The target is an ArsR family transcriptional regulator from Streptococcus.

Target sequence: MPDKELLEEELLREAADFFKALGNDTRLQIIWCLSQGEKSSGQLAEAQEMTPSAISHQLTLLKQLKIVKVKKKGKTRLYQLADDHISRIMQAVLEHYQED

Starting minibinder: SSPLPGETPAEAELREALEEVEENMPRRSQRFFRELLRRRLRGEVSAEQARERIRRFTPGLSPLRRAFLLAYFAARVWLARRAQ

Co-folded model of the target and the binder:
Amino acid sequence: MPDKELLEEELLREAADFFKALGNDTRLQIIWCLSQGEKSSGQLAEAQEMTPSAISHQLTLLKQLKIVKVKKKGKTRLYQLADDHISRIMQAVLEHYQED
Amino acid sequence: SSPLPGETPAEAELREALEEVEENMPRRSQRFFRELLRRRLRGEVSAEQARERIRRFTPGLSPLRRAFLLAYFAARVWLARRAQ
């Protein structure tokens, strides 16, 4: 079904969503950390040198945007990327849209 | 906003997203990327040279923030060429 033009259009829309959602330094840093594996909010707060409250706020926004999801492991909430989509788009933009 | 002449809806969405990223940058960064884009489109710097200039402009940024800016610039170049 998709031809080259249709696949390119889909990548463009995904790239636009990527830039709209991640045009905030804090959210971008959180996404990067989660691309390395699931983390608790405490682990994210420590890694980003932010307060637990500030991290929790950003995670709520990312969850509402469906960029991250949460699961409970015992009493701990572990956050992870909803899929590997964000990482693939960042790589694709760096490599596919750069000329030569 | 409405697509520019010859611009697809997907291209318009990307342009608007990139414009928003630019608007949120400090003025110094806006000037840096605009001049770098101009030079890149005129063939005065290669893609590799542009990437190196971005890395030098951002010595205190995390690798992720730098990668984001590299992706941002690549997308701007790509889009600008399609608008010509």

All structures and binding outcomes here are predictions, with no experimental measurements behind them.

## Trial 1: R81N

What does R81N, on binder helix 4, do to the starting design?

The calculation favors it, and it enters the parent sequence. Arg81 forms a salt bridge with target Glu99, whereas Asn81 has no lasting partner. Binder Ala67 gains contact with target Val93, which may offset both that loss and a new like-charge approach between binder Glu11 and target Glu8.

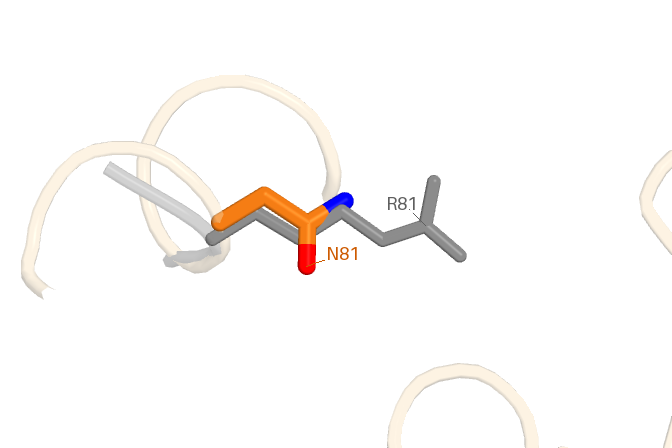
R81N, with the old side chain gray and the new one orange; target residues, blue in other close-ups, are too distant to draw. Only one of the repeated predictions is pictured each time, with dashes for its possible hydrogen bonds; the description keeps to bonds found in a majority of the models.

## Trial 2: V21Y

How does V21Y, on binder helix 1, fare?

It is disfavored and dropped. Val21 rests against target Phe19, while the larger tyrosine meets target Leu22 and Gly23 instead. Losing Phe19, along with the contact between binder Ala67 and target Val93, may be the cost.

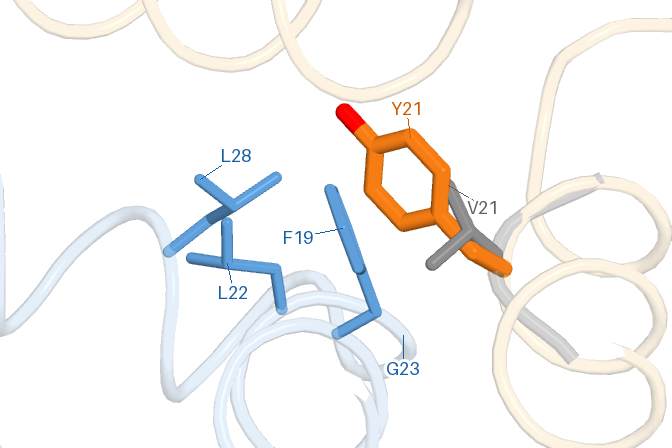
V21Y beside target Phe19, Leu22, Gly23 and Leu28.

## Trial 3: E48R

Does the charge reversal E48R on binder helix 3 matter?

The calculation favors this mutation, so it is kept. Neither side chain holds a steady contact with the target, leaving the gain unexplained.

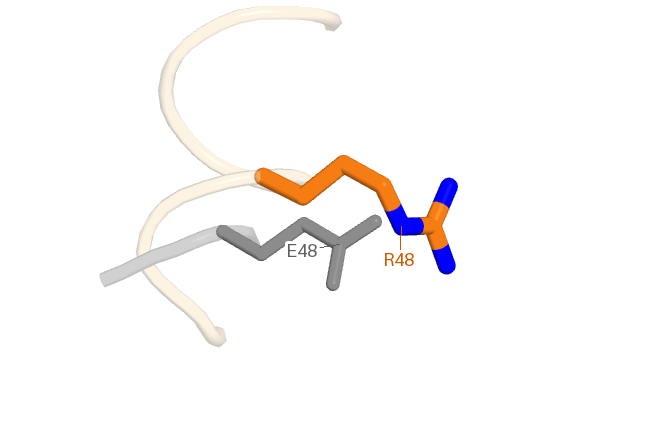
E48R, with no target residue near enough to show.

## Trial 4: A67R

What follows from A67R on binder helix 4?

The variant is disfavored, and the parent sequence stands. Ala67 fits against target Val93, Leu94 and Tyr97; arginine trades these for Met90. In this pose, that largely nonpolar patch seems to suit a small side chain better than a long, charged one.

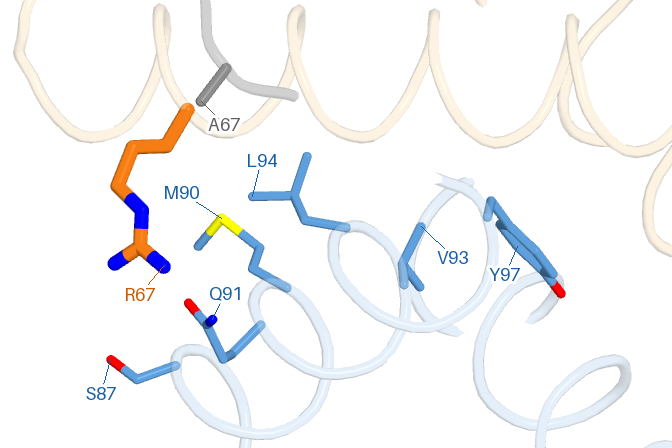
A67R near target Met90, Val93, Leu94 and Tyr97.

## Trial 5: V21Y, A67R, R76A

What if V21Y and A67R come together with R76A, also on helix 4?

The trio is favored by the calculation, and all three join the parent sequence. The binder shifts its pose: Tyr21 keeps valine's contact with target Phe19 while adding Leu22, and Arg67 again exchanges alanine's partners for target Met90. Binder Arg65 and Phe68 both gain target Trp32. Position 76 has no stable contact before or after. The new pose may accommodate two mutations disfavored separately, but no single change can take the credit.

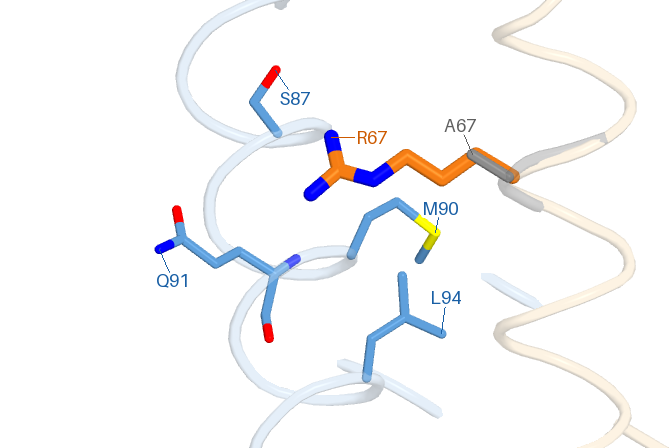
A67R among target Ser87, Met90, Gln91 and Leu94, with the old binder overlaid on the new pose.

## Trial 6: E11D, F68W, L70K

How do E11D on helix 1 and F68W and L70K on helix 4 compare with the parent sequence?

They are strongly disfavored and discarded, with no reliable pose emerging. Binder Glu11 originally meets target Leu12, Leu70 grazes target Leu94, and Phe68 nestles among target Phe18, Leu22, Trp32, Ile86 and Met90. Tryptophan might overfill that hydrophobic pocket, though its effect is not isolated.

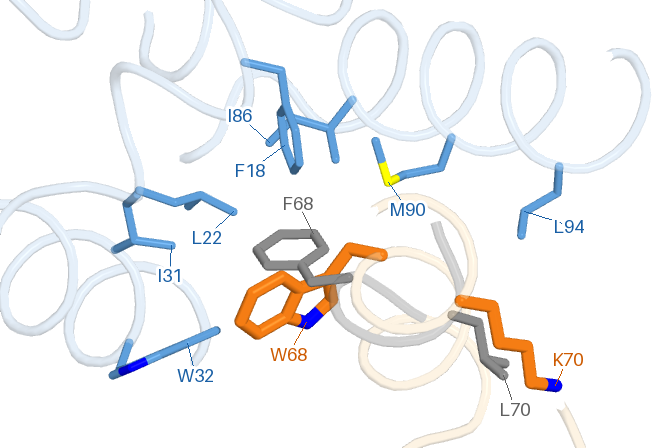
F68W and L70K overlaid on the earlier pose, near target Phe18, Trp32, Met90 and Leu94.

## Trial 7: A74T

What is the effect of A74T on helix 4?

The calculation strongly disfavors it, so alanine stays. Ala74 lies just within reach of target Leu94 and Tyr97, and the variant cannot be placed with confidence. There may be too little room for a branched, polar side chain.

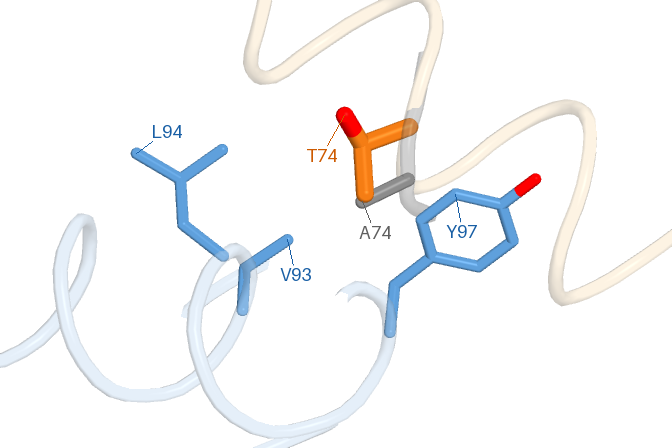
A74T beside target Val93, Leu94 and Tyr97.

## Trial 8: L14F, E20R, N24D

What happens when helix 1 receives L14F, E20R and N24D?

This set is heavily disfavored and left behind. In the parent sequence, Leu14 lies against target Ala15 and Ala16, Glu20 brushes target Gly23, and Asn24 meets target Asp25. The variant has no trustworthy pose; crowding by phenylalanine or repulsion between aspartates could contribute.

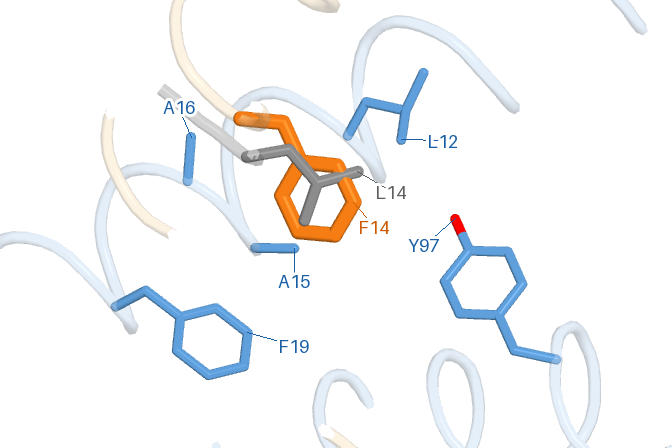
L14F near target Leu12, Ala15, Ala16 and Phe19.

## Trial 9: E20Y

How does E20Y alone, on helix 1, turn out?

It is strongly disfavored, and glutamate remains. Where Glu20 only skims target Gly23, tyrosine presses against it and hydrogen-bonds to its backbone. Binder Ala17 loses target Lys20, but the contacts hardly explain so large a setback.

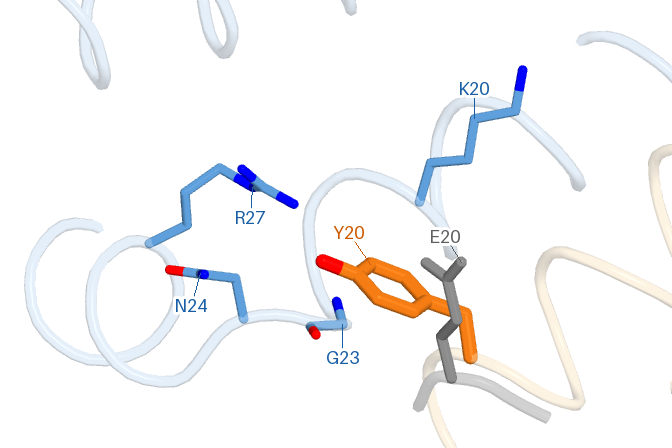
E20Y with target Lys20, Gly23, Asn24 and Arg27.

## Trial 10: L64Y

What does L64Y do on helix 4?

The calculation heavily disfavors it, and leucine is retained. Leu64 leans on target Trp32, whereas tyrosine reaches target Ile31, Ser35 and Leu81. Binder Phe68 also gains target Ile31 but loses Trp32 and Ile86, suggesting that the added ring disturbs its neighbor's fit.

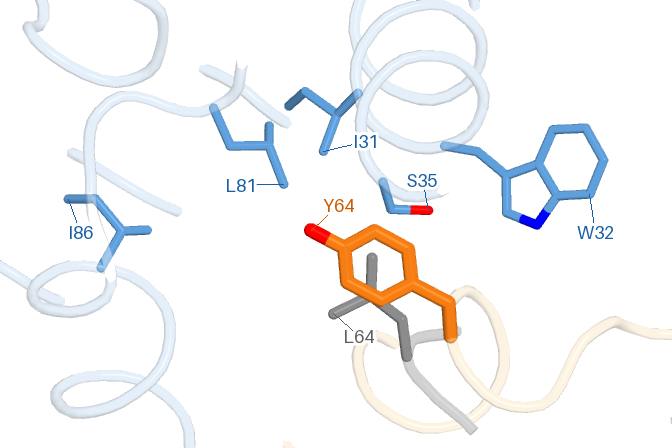
L64Y among target Ile31, Trp32, Ser35 and Leu81.

## Trial 11: A74D

How is A74D, on helix 4, received?

Strongly disfavored by the calculation, it is set aside. Alanine's light touch on target Leu94 and Tyr97 gives way to an uncertain pose. Aspartate and threonine both add bulk and polarity, so charge is probably not the whole explanation.

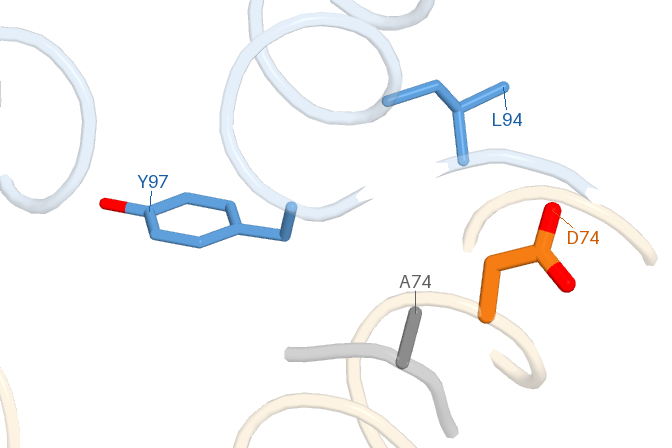
A74D beside target Leu94 and Tyr97.

## Trial 12: E13D, Y21F, N24H

Where do E13D, Y21F and N24H, all on helix 1, leave the design?

The combination is disfavored and not adopted. The shorter Asp13 loses a faint contact with target Arg13, while Phe21 preserves tyrosine's contacts with target Phe19 and Leu22. Histidine moves position 24 from target Asp25 to target Gly23 and Asn24, hydrogen-bonding to the Gly23 backbone. Binder Leu64 loses target Trp32, which may outweigh that bond.

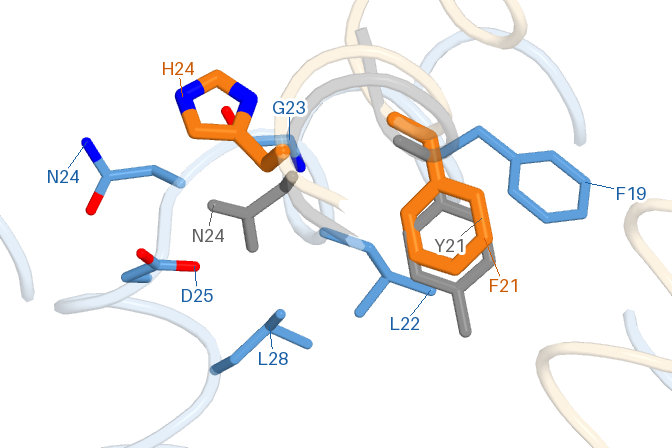
N24H and Y21F near target Phe19, Leu22, Gly23, Asn24 and Asp25.

## Trial 13: W78R

What comes of W78R on helix 4?

The calculation strongly disfavors the mutation, so tryptophan stays. Trp78 spans target Leu12 and Tyr97, and with arginine no dependable pose appears. A flexible, charged chain probably cannot replace the broad ring between these residues.

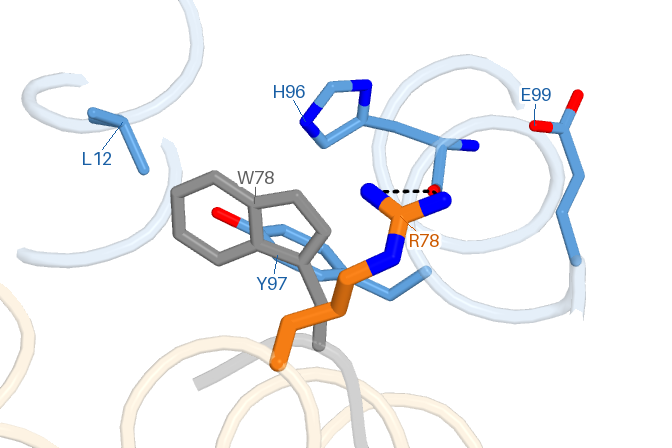
W78R with target Leu12, His96, Tyr97 and Glu99.

## Trial 14: A10G, R40K, F68Y

How do A10G, R40K and F68Y, on helices 1, 2 and 4, fare together?

They are heavily disfavored, and none is kept. Gly10 replaces alanine's packing against target Glu9 and Leu12 with a backbone hydrogen bond to Glu9. Unlike the unengaged Arg40, Lys40 meets target Tyr97 and forms a salt bridge with target Asp100. Tyr68 keeps target Phe18 and Leu22 but trades Trp32, Ile86 and Met90 for Leu28 and Ile31. A hydroxyl may suit that pocket poorly, and glycine may loosen helix 1; the effects cannot be separated.

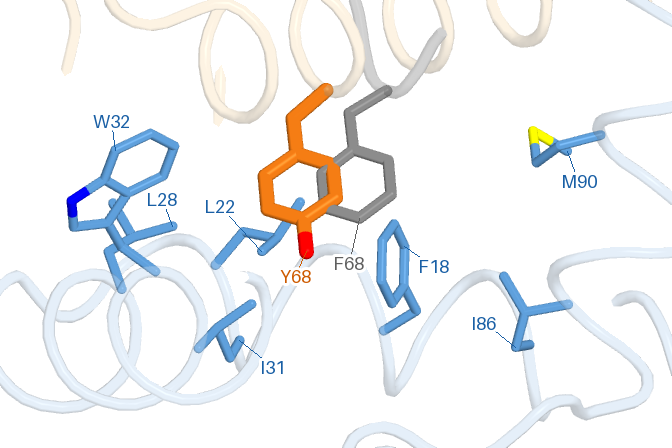
F68Y among target Phe18, Leu22, Leu28, Ile31, Trp32, Ile86 and Met90.

## Trial 15: A10R, Y21W, N24F

What results from enlarging three helix 1 residues with A10R, Y21W and N24F?

The calculation strongly disfavors them, leaving the parent sequence unchanged. Beforehand, Ala10 touches target Glu9 and Leu12, Tyr21 covers target Phe19 and Leu22, and Asn24 meets target Asp25. Afterward there is no convincing pose, perhaps because the added bulk keeps the helix from settling.

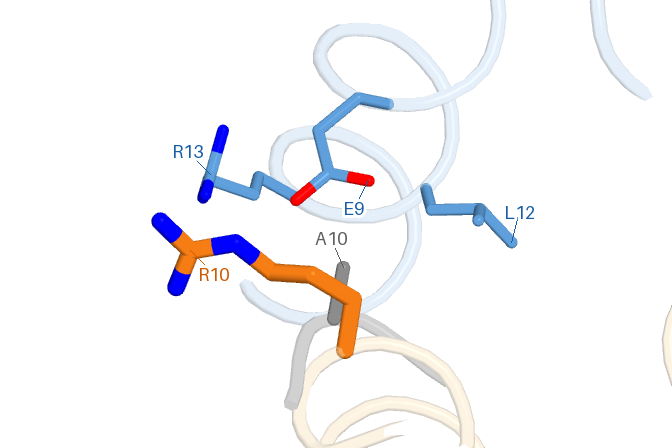
A10R overlaid on the earlier pose, near target Glu9, Leu12 and Arg13.

## Trial 16: R40H, A47R, R67M

What do R40H, A47R and R67M, on helices 2, 3 and 4, bring?

The calculation is about neutral, so the parent sequence stands. Position 40, previously unengaged, gains target Tyr97, and position 47 goes from grazing target Gln98 to lying against both it and Tyr97. Met67 touches target Met90 as arginine does. The gains may be canceled as binder Trp78 loses target Tyr97 and binder Ala71 loses target Leu94.

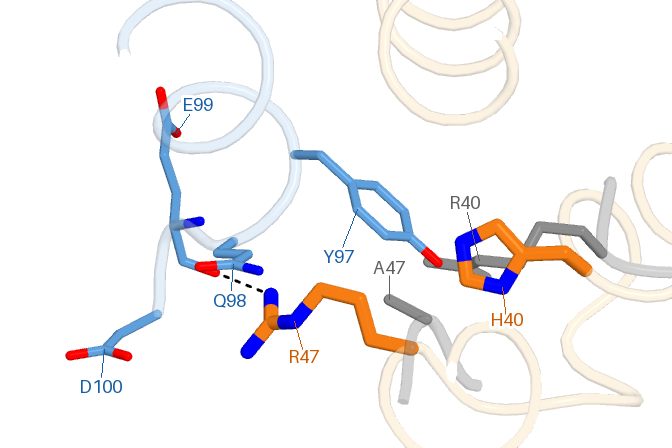
A47R and R40H near target Tyr97, Gln98, Glu99 and Asp100.

## What the target wants

The best design comes from trial 5. It carries V21Y, E48R, A67R, R76A and R81N, and the calculation strongly favors it over the start.

Final sequence: SSPLPGETPAEAELREALEEYEENMPRRSQRFFRELLRRRLRGEVSARQARERIRRFTPGLSPLRRRFLLAYFAAAVWLANRAQ

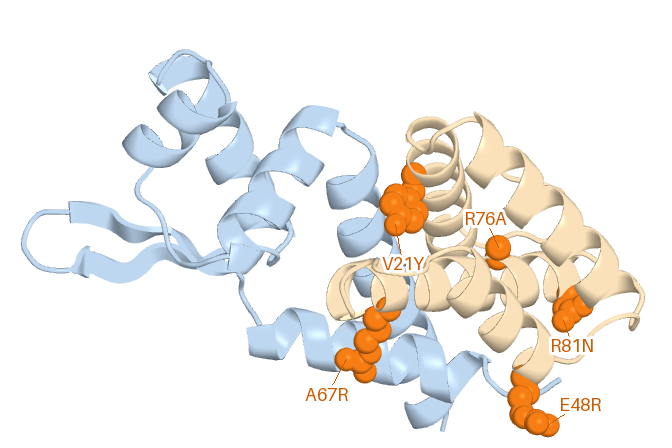
The final complex, with the target pale blue, the binder pale orange and side chains changed from the start as orange spheres.

The predictions favor a largely hydrophobic interface built from binder helices 1 and 4. On helix 4, they favor phenylalanine at 68 in the target's Phe18, Leu22, Trp32, Ile86 and Met90 pocket, leucine at 64 against target Trp32, tryptophan at 78 between target Leu12 and Tyr97, and a small alanine at 74. On helix 1, compact nonpolar residues at 10, 14, 17 and 18 follow the target helix from Glu9 to Lys20. Tyr21 over target Phe19 and Leu22, and Arg67 against target Met90, are favored together with R76A, but not singly.

The predictions argue against larger polar residues at binder position 74, arginine at 78, and tyrosine at 20 or 64. Larger rings at 68 look risky too, although they appear only alongside other mutations. Extra hydrogen bonds or salt bridges bring no predicted advantage in these variants when existing packing is lost with them.